Changing a minibinder against a Brumimicrobium transposase

The target was the transposase IS200-like domain-containing protein from Brumimicrobium.

Target sequence: MKNSKLPQRKNIRLEGYDYGSSGYYFVTINSREFRHTFGSIENKVMYLSPLGEIIVEEWEFTGELRQNVKLHEYVVMPDHFHAIIEIRYSRNKNNIPGEFKASKHTLSSIIRAFKASVTKRNIKMNPGDTKSVWHNRFHDRIIRNNRELQNKKRYVLNNVKDWKG

Starting binder sequence: MSEYDLKRELSILRTRIFANGDESLFSSLSPEIREALVKTIERMLKEGQVNGEEKIEKYKEVIERLK

Predicted complex (target, then binder):
């Protein structure tokens, strides 16, 4: 726990400092129409579909693409994806107040790129299907302290076991 | 195959080996692609592009399997 950072996401317009680009985030991304396209759970074991395997691979690659990103626990469920992601930089030092240019490395740009890559690979695998594999929005919550971080990690690790269908 | 594509393939190989214990992708790689992947990993390691000791060791292990 000693190397964990508290989330610093705040709606404060200060002196060019971008507080919205630092901290830990709990992310949820749902499948299109909440269909069980990512796999199935049998006897408390997750069996990834080919699409679910793409999700794992692209998420892992997301952690390779950006030096300021660290992946923590994540889980692929039949109809949704949960992840804890750390954005480790607070140096988006754009001196233009109110302009979110320095936050292009922000959570939303990371998640949009991930979602696009997964859909692109799924279309290549299934050429007759040109639709996104995702619900059109994702949900995120800033993790405020180490206790909340540990609680979210536990939630992610228990998600398959606690699945009700 | 672009450098971006090679890096993606390397990340997939690493993920399958160490997350899933799945080495089946290696048997489908041509010698030319294996060589390109090895050169790409070696450059990434030399240039400090891989973050973290654990990930560095995993990529070194991928090299061994590609050769």
């Amino acid at each position: 726990m000693k190397n964990s950072k508290l989330p610093q996401r705040k709606n404060i317009r200060l002196e060019g400092y971008d507080y919205g680009s630092s901290g830990y985030y709990f992310v949820t991304i749902n499948s299109r129409e909440f269909r069980h396209t990512f796999g199935s759970i049998e006897n408390k074991v997750m069996y990834l579909s080919p699409l679910g395997e793409i999700i794992v691979e692209e998420w892992e690659f997301t952690g390779e693409l950006r030096q300021n990103v660290k992946l923590h626990e994540y889980v692929v469920m039949p109809d949704h994806f949960h992840a804890i992601i750390e954005i480790r930089y607070s140096r988006n030092k754009n001196n233009i107040p109110g302009e979110f240019k320095a936050s292009k490395h922000t959570l939303s740009s990371i998640i949009r790129a991930f979602k696009a890559s997964v859909t692109k690979r799924n279309i290549k695998m299934n050429p007759g299907d040109t639709k996104s594999v995702w619900h059109n929005r994702f949900h995120d919550r800033i993790i405020r302290n180490n206790r909340e971080l540990q609680n979210k990690k536990r939630y992610v690790l228990n998600n398959v076991k606690d699945w009700k269908g | 195959m672009s450098e971006y594509d090679l890096k993606r393939e390397l990340s997939i190989l690493r993920t399958r080996i160490f997350a899933n214990g799945d080495e089946s992708l290696f048997s489908s790689l041509s010698p030319e692609i294996r060589e390109a992947l090895v050169k790409t990993i070696e450059r990434m390691l030399k240039e400090g592009q891989v973050n973290g000791e654990e990930k560095i060791e995993k990529y070194k292990e991928v090299i061994e399997r590609l050769k």

All structures and effects on binding described here were computed, and none has been tested by experiment.

The first mutant changed N to Q at position 51, in a binder loop, and was predicted to leave binding about the same. N51 had only grazed the target's Q67, and the longer Q51 found no steady partner. The binder shifted, so that its S11 hydrogen-bonded to the target's E64 and its T15 lay against the target's V56, while its K55 and Y59 let go of E64. These differences may have offset each other. The starting binder remained the working design.

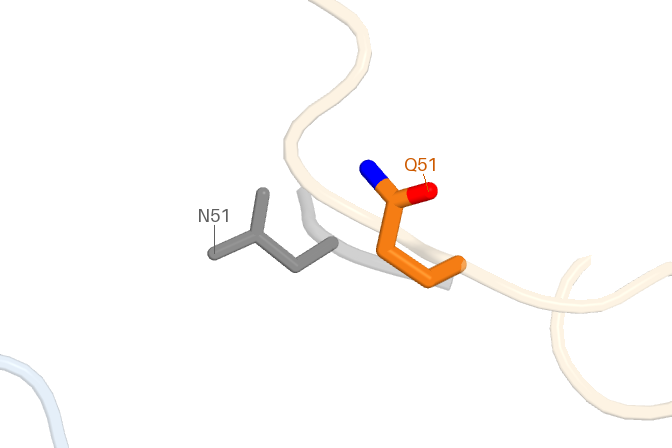
N to Q at position 51, with the old binder overlaid on the new pose and no target residue near enough to draw; close-ups show old side chains in gray, new ones in orange and target residues in blue. Here and below, any dashes link polar atoms that lie close in one sampled model; some don't hold up in repeat predictions, and the text doesn't count them.

Changing S to F at position 11, I to T at position 12 and R to W at position 14, all in the binder's first helix, was predicted to diminish binding sharply. The original residues had rested against the target's F61, rested against its E57 and formed a salt bridge with its E64, respectively. The mutant could not be placed reliably and was dropped. Added bulk or lost charge could have been responsible, but the changes were not separable.

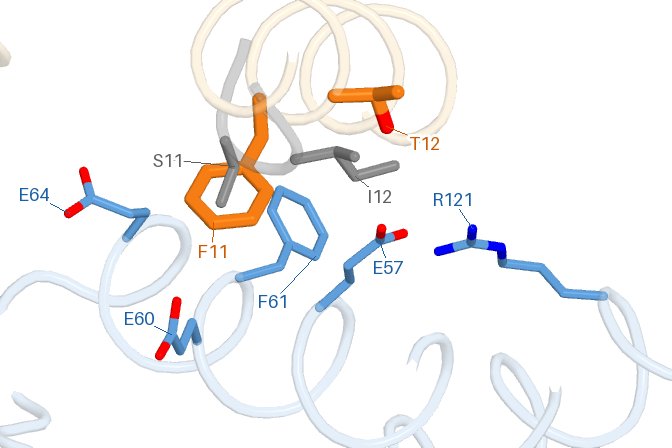
S to F at position 11 and I to T at position 12, with target E57, E60, F61, E64 and R121.

Y to H at position 59, in the binder's fourth helix, made little difference to predicted affinity. Y59 had leaned on the target's E64 and hydrogen-bonded to it, whereas H59 held no lasting contact. The pose moved, separating binder K55 from E64 and bringing binder S11 and T15 to target E64 and V56. The tyrosine appeared dispensable, but the working design kept it.

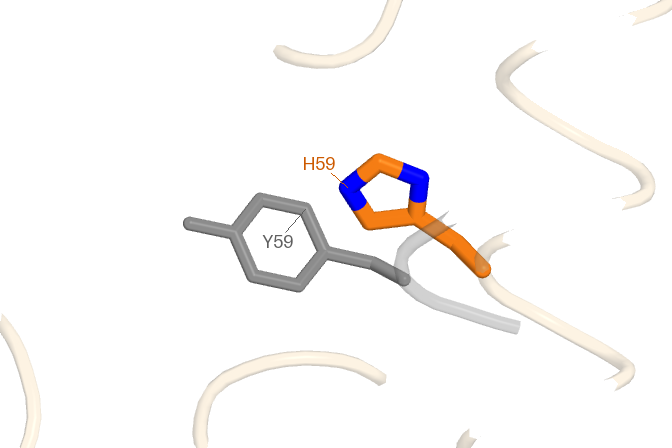
Y to H at position 59, with the old binder overlaid on the new pose and no target residue within drawing range.

A large predicted loss followed R to D at position 16, in the first helix. Binder R16 had made a salt bridge with the target's E57, and no dependable pose emerged without it. Aspartate put a negative charge beside a glutamate, plausibly turning attraction into repulsion. The arginine was retained.

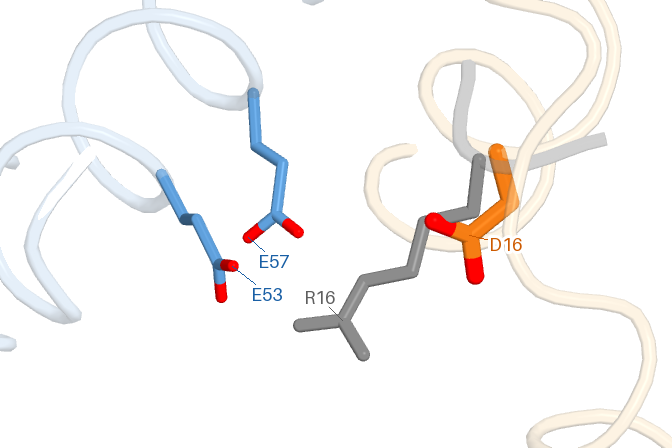
R to D at position 16, superimposed on the earlier pose, with target E53 and E57.

The next mutant combined S to Q at position 11, Q to M at position 49 and Y to I at position 59, and the modelled interface deteriorated badly. Binder S11 had touched target F61, the loop residue Q49 had reached target Q67 through a backbone hydrogen bond, and Y59 had engaged target E64. With the new pose uncertain, crowding at position 11 was only one possible cause. None of these changes was kept.

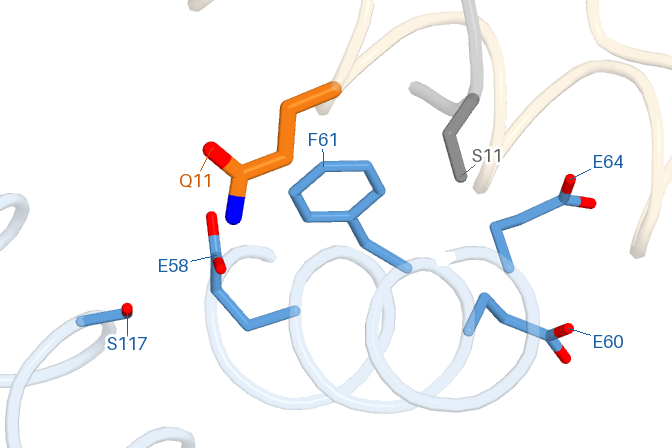
S to Q at position 11, superimposed on the earlier pose, with target E58, E60, F61, E64 and S117.

R to N at position 14 was expected to reduce affinity and was set aside. The binder's R14 had paired with the target's E64, and the mutant had no well-defined placement. Asparagine can donate hydrogen bonds, but it is short and neutral, so it probably could not replace arginine's reach and charge.

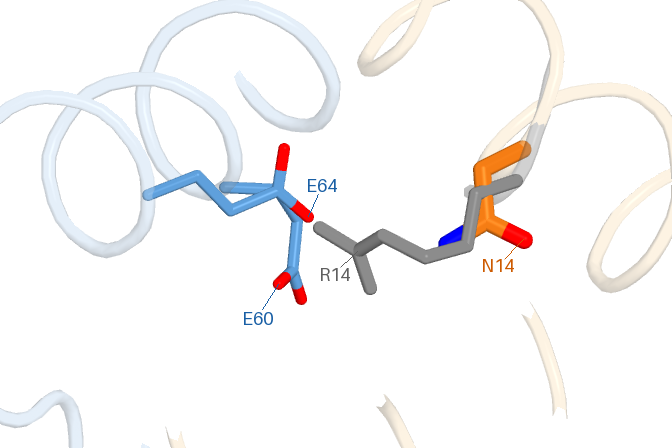
R to N at position 14, with target E60 and E64.

Changing R to L at position 8, in the first helix, was expected to hurt greatly. Binder R8 had formed a salt bridge with target E58 and lain against target F61, although it also sat near the positive target R121. Leucine offered a nonpolar surface and removed that like charge, yet gave no trustworthy pose. The salt bridge apparently outweighed the repulsion, and R8 stayed.

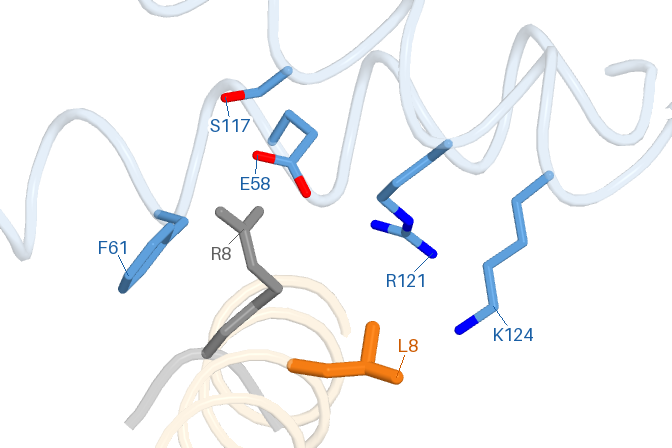
R to L at position 8, superimposed on the earlier pose, with target E58, F61, S117, R121 and K124.

With Y to S at position 59, predicted binding was essentially unchanged. The small serine lost the tyrosine's hold on target E64, and binder K55 also released that glutamate, while binder K7 gained a hydrogen bond to its backbone. Like histidine, serine suggested that the fourth helix's contacts were replaceable. The working design stayed as it was.

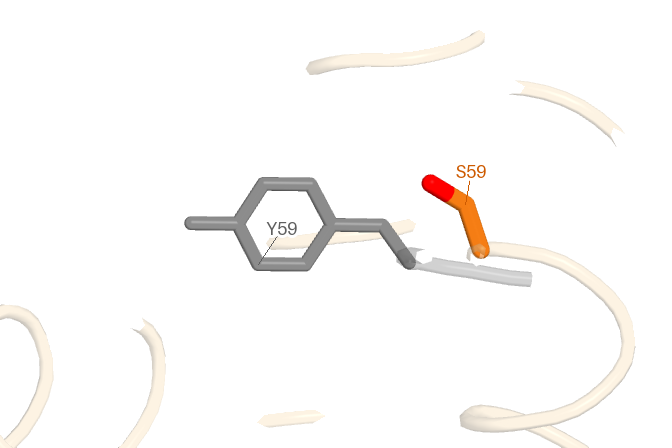
Y to S at position 59, with the old binder overlaid on the new pose and no target residue close enough to show.

Together, Y to F at position 4, Q to L at position 49 and K to Y at position 55 brought a steep predicted loss. In the binder's first helix, Y4 had covered the target's F61 and L65. Binder Q49 had contacted target Q67, and K55, in the fourth helix, had made a salt bridge with target E64. Each change removed a polar or charged group, but without a reliable pose none could be singled out. The mutant was discarded.

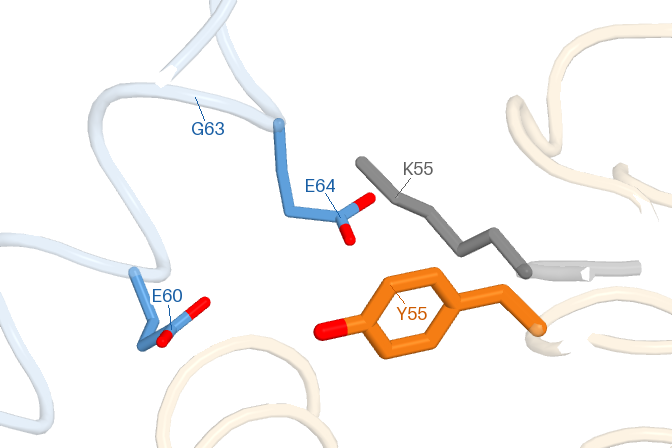
K to Y at position 55, superimposed on the earlier pose, with target E60, G63 and E64.

K to R at position 7, in the first helix, was predicted to diminish binding. The binder's K7 had just brushed the target's F61, and the arginine version could not be positioned with confidence. Since the charge was preserved and the old contact was faint, the contacts offered no clear explanation. Lysine was kept.

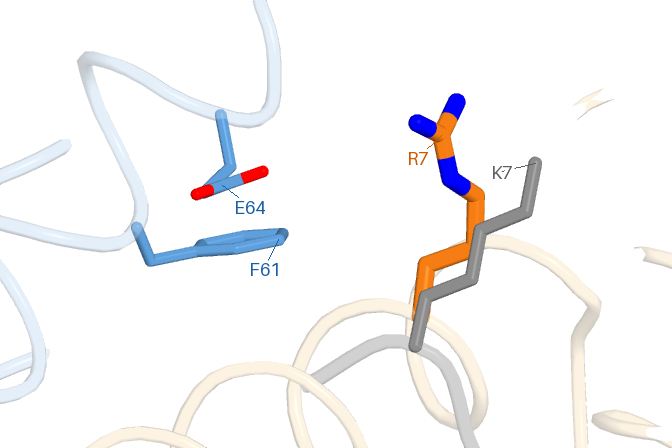
K to R at position 7, with target F61 and E64.

A mutant with A to K at position 19, N to R at position 20 and N to Q at position 51 was predicted to boost binding greatly. Binder A19 and N20, late in the first helix, had lacked steady partners. Now K19 formed a salt bridge with target E60, and R20 with target E53. Q51 made no stable contact, and again binder S11 gained a hydrogen bond to target E64 as K55 and Y59 left it. Because the change at position 51 had been neutral alone, the gain probably came from extending positive charge along the target's acidic helix, though the shares of K19 and R20 were unknown. This became the working design.

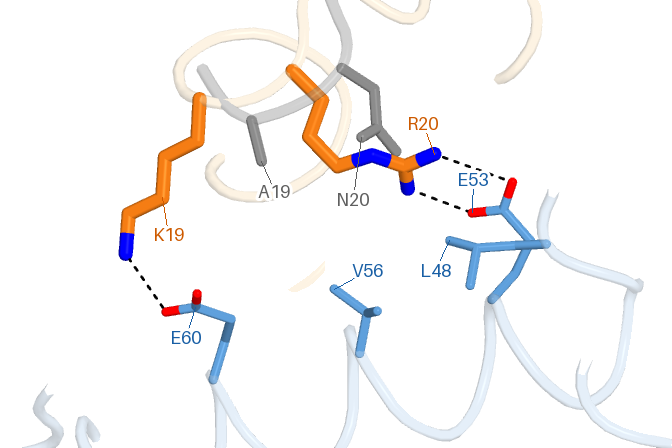
N to R at position 20 and A to K at position 19, with target L48, E53, V56 and E60.

The modelled interface deteriorated severely with K to Q at position 7, S to D at position 11 and D to P at position 22. Binder K7 and S11 had both touched target F61, S11 had hydrogen-bonded to target E64, and the loop residue D22 had sat near the like-charged target E53. No credible pose remained. Any relief from removing D22 may have been outweighed by losing a lysine and adding an aspartate opposite the glutamates, or by proline's rigidity. The changes were not adopted.

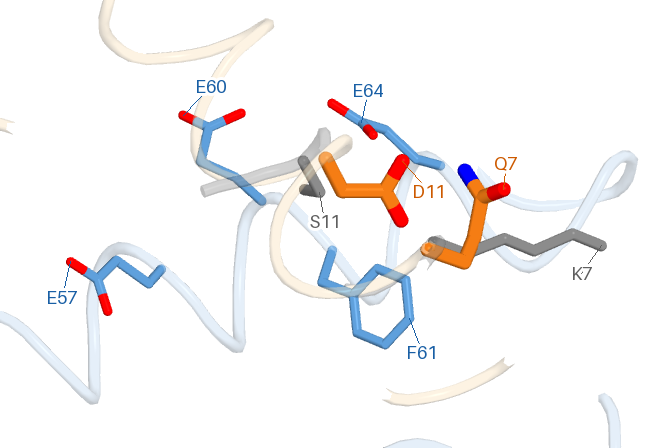
S to D at position 11 and K to Q at position 7, superimposed on the earlier pose, with target E57, E60, F61 and E64.

R to Q at position 16 was expected to reduce affinity substantially. It removed the binder's salt bridge to target E57 and left the pose unresolved. Unlike aspartate, glutamine brought no repelling charge, so the two results together suggested that the position needed the attraction arginine supplied. R16 again stayed.

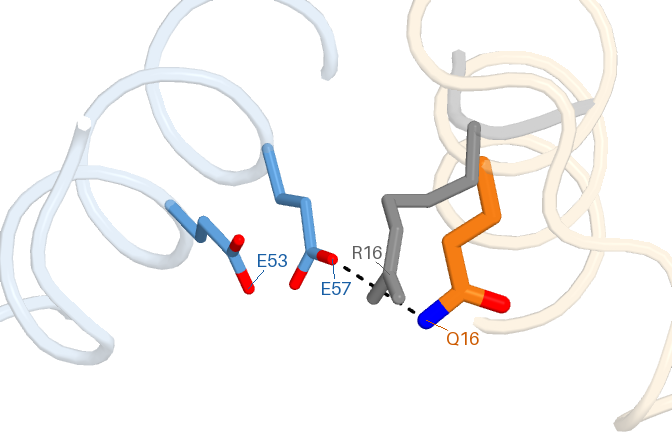
R to Q at position 16, with target E53 and E57.

I to M at position 17, in the first helix, gave a predicted gain. Neither side chain made steady contact with the target, but the pose shifted. Binder R14 gained a salt bridge to target E60, and T15 settled against target E57. Meanwhile, binder S11 lost its hydrogen bond to target E64, and R16 came near the like-charged target R121. The benefit seemed indirect, perhaps arising from how the flexible methionine let the helix sit. M17 joined the working design.

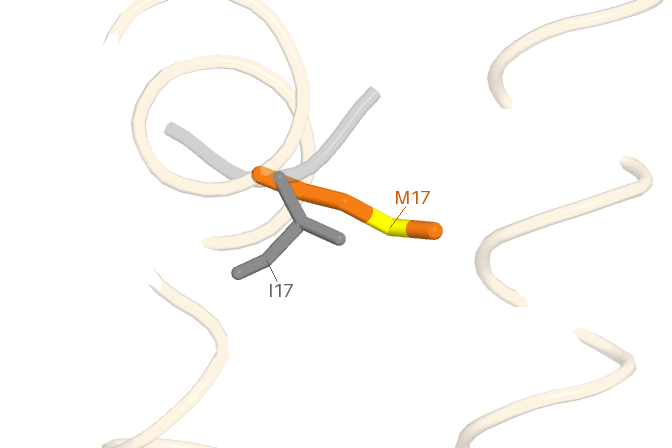
I to M at position 17, with no target residue near enough to draw.

Changing R to Y at position 8 was predicted to diminish binding drastically. Binder R8 had still been pairing with target E58 and lying on target F61, and the mutant yielded no dependable placement. A ring might have suited F61, but tyrosine, like leucine, could not form the salt bridge, which was the likely shared problem. The change was rejected.

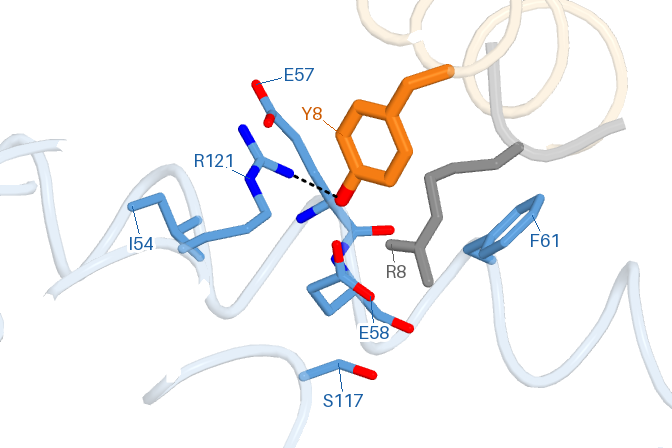
R to Y at position 8, with target I54, E57, E58, F61, S117 and R121.

S to R at position 11 produced a large predicted loss. The binder's serine had sat against the target's F61, and with arginine the pose became uncertain. Even among glutamates, positive charge was not automatically useful. Space here was probably tight, which also fitted the losses in mutants carrying F, Q or D at this position, although those had other changes. Serine remained.

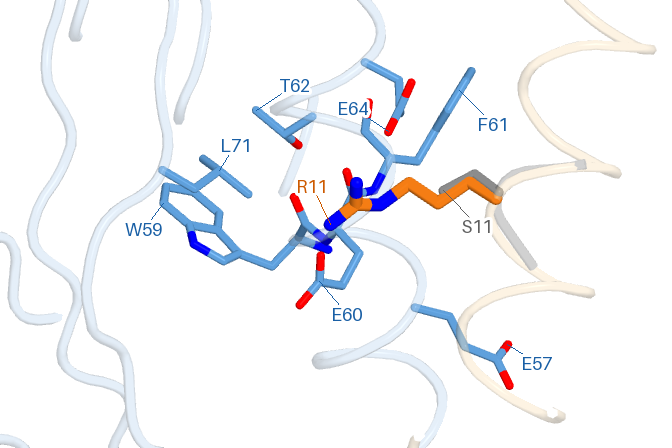
S to R at position 11, superimposed on the earlier pose, with target E57, W59, E60, F61, T62, E64 and L71.

Combining R to D at position 14, R to N at position 20 and Y to A at position 59 was expected to hurt considerably. Binder R14 had formed salt bridges with target E60 and E64, R20 had done so with target E53 and E57, and Y59 had regained its hold on E64. The mutant had no convincing pose and was dropped. Since position 59 had tolerated serine earlier, the lost arginines and added negative charge were the likelier causes.

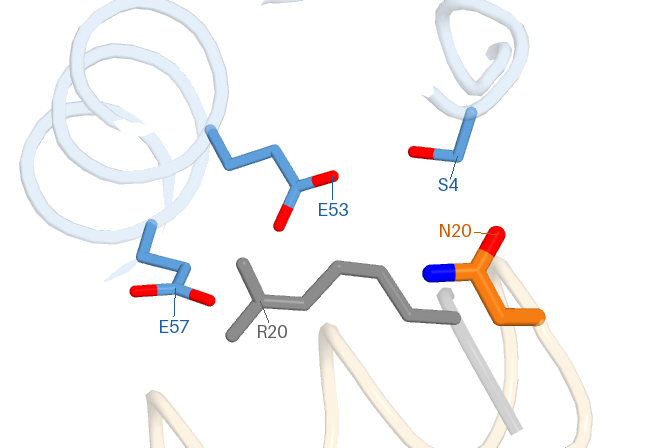
R to N at position 20, with target S4, E53 and E57.

Y to I at position 4 was expected to enhance affinity. The binder's I4 lay against target F61 and L65, as the tyrosine had, while binder R14 gave up its salt bridge to target E60. With no new contact to explain the gain, one possibility was that a compact, branched hydrocarbon fitted this nonpolar patch more snugly. The change was carried forward.

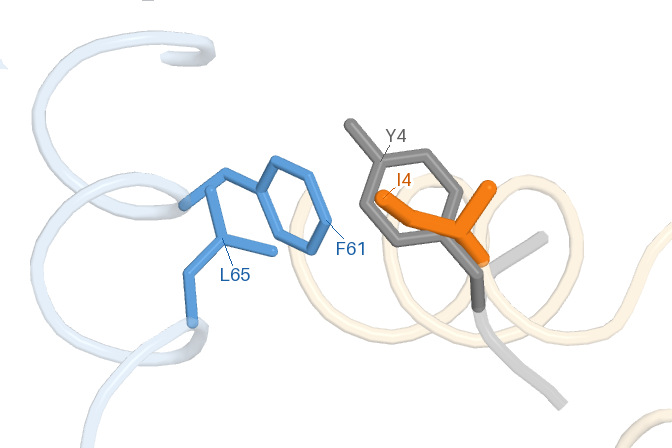
Y to I at position 4, with target F61 and L65.

That mutant was the best design overall, with a confidently modelled interface and a large predicted gain over the start. It carried I4, M17, K19, R20 and Q51 in place of the original residues.

Final binder sequence: MSEIDLKRELSILRTRMFKRGDESLFSSLSPEIREALVKTIERMLKEGQVQGEEKIEKYKEVIERLK

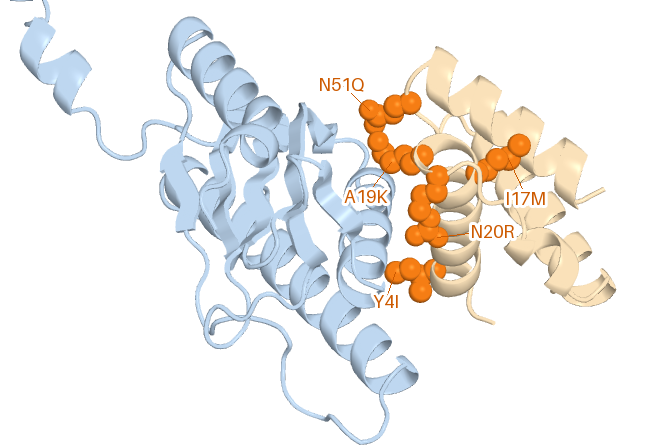
The whole final complex, with the target in pale blue, the binder in pale orange and side chains that differ from the start as orange spheres.

For this target, the predictions favored a binder whose first helix presented long, positive side chains to a run of glutamates. Binder R8 paired with target E58, R14 with E64, R16 with E57, K19 with E60, and R20 with E53 and E57. Single changes supported arginine most strongly at positions 8 and 16, and also at position 14, while K19 and R20 were supported only as part of a combination.

Around the target's F61 and L65, the predictions favored isoleucine over tyrosine at binder position 4, lysine over arginine at position 7 and a small serine at position 11. Methionine was preferred at position 17 despite lying outside the contacts. Binder Q51 reached the backbone of target Q67 in the final model, and K55 and Y59 met target E64, but these contacts came and went and seemed secondary. The changes to avoid were neutral or acidic replacements for the interface arginines and added bulk at position 11, even when that bulk carried a positive charge.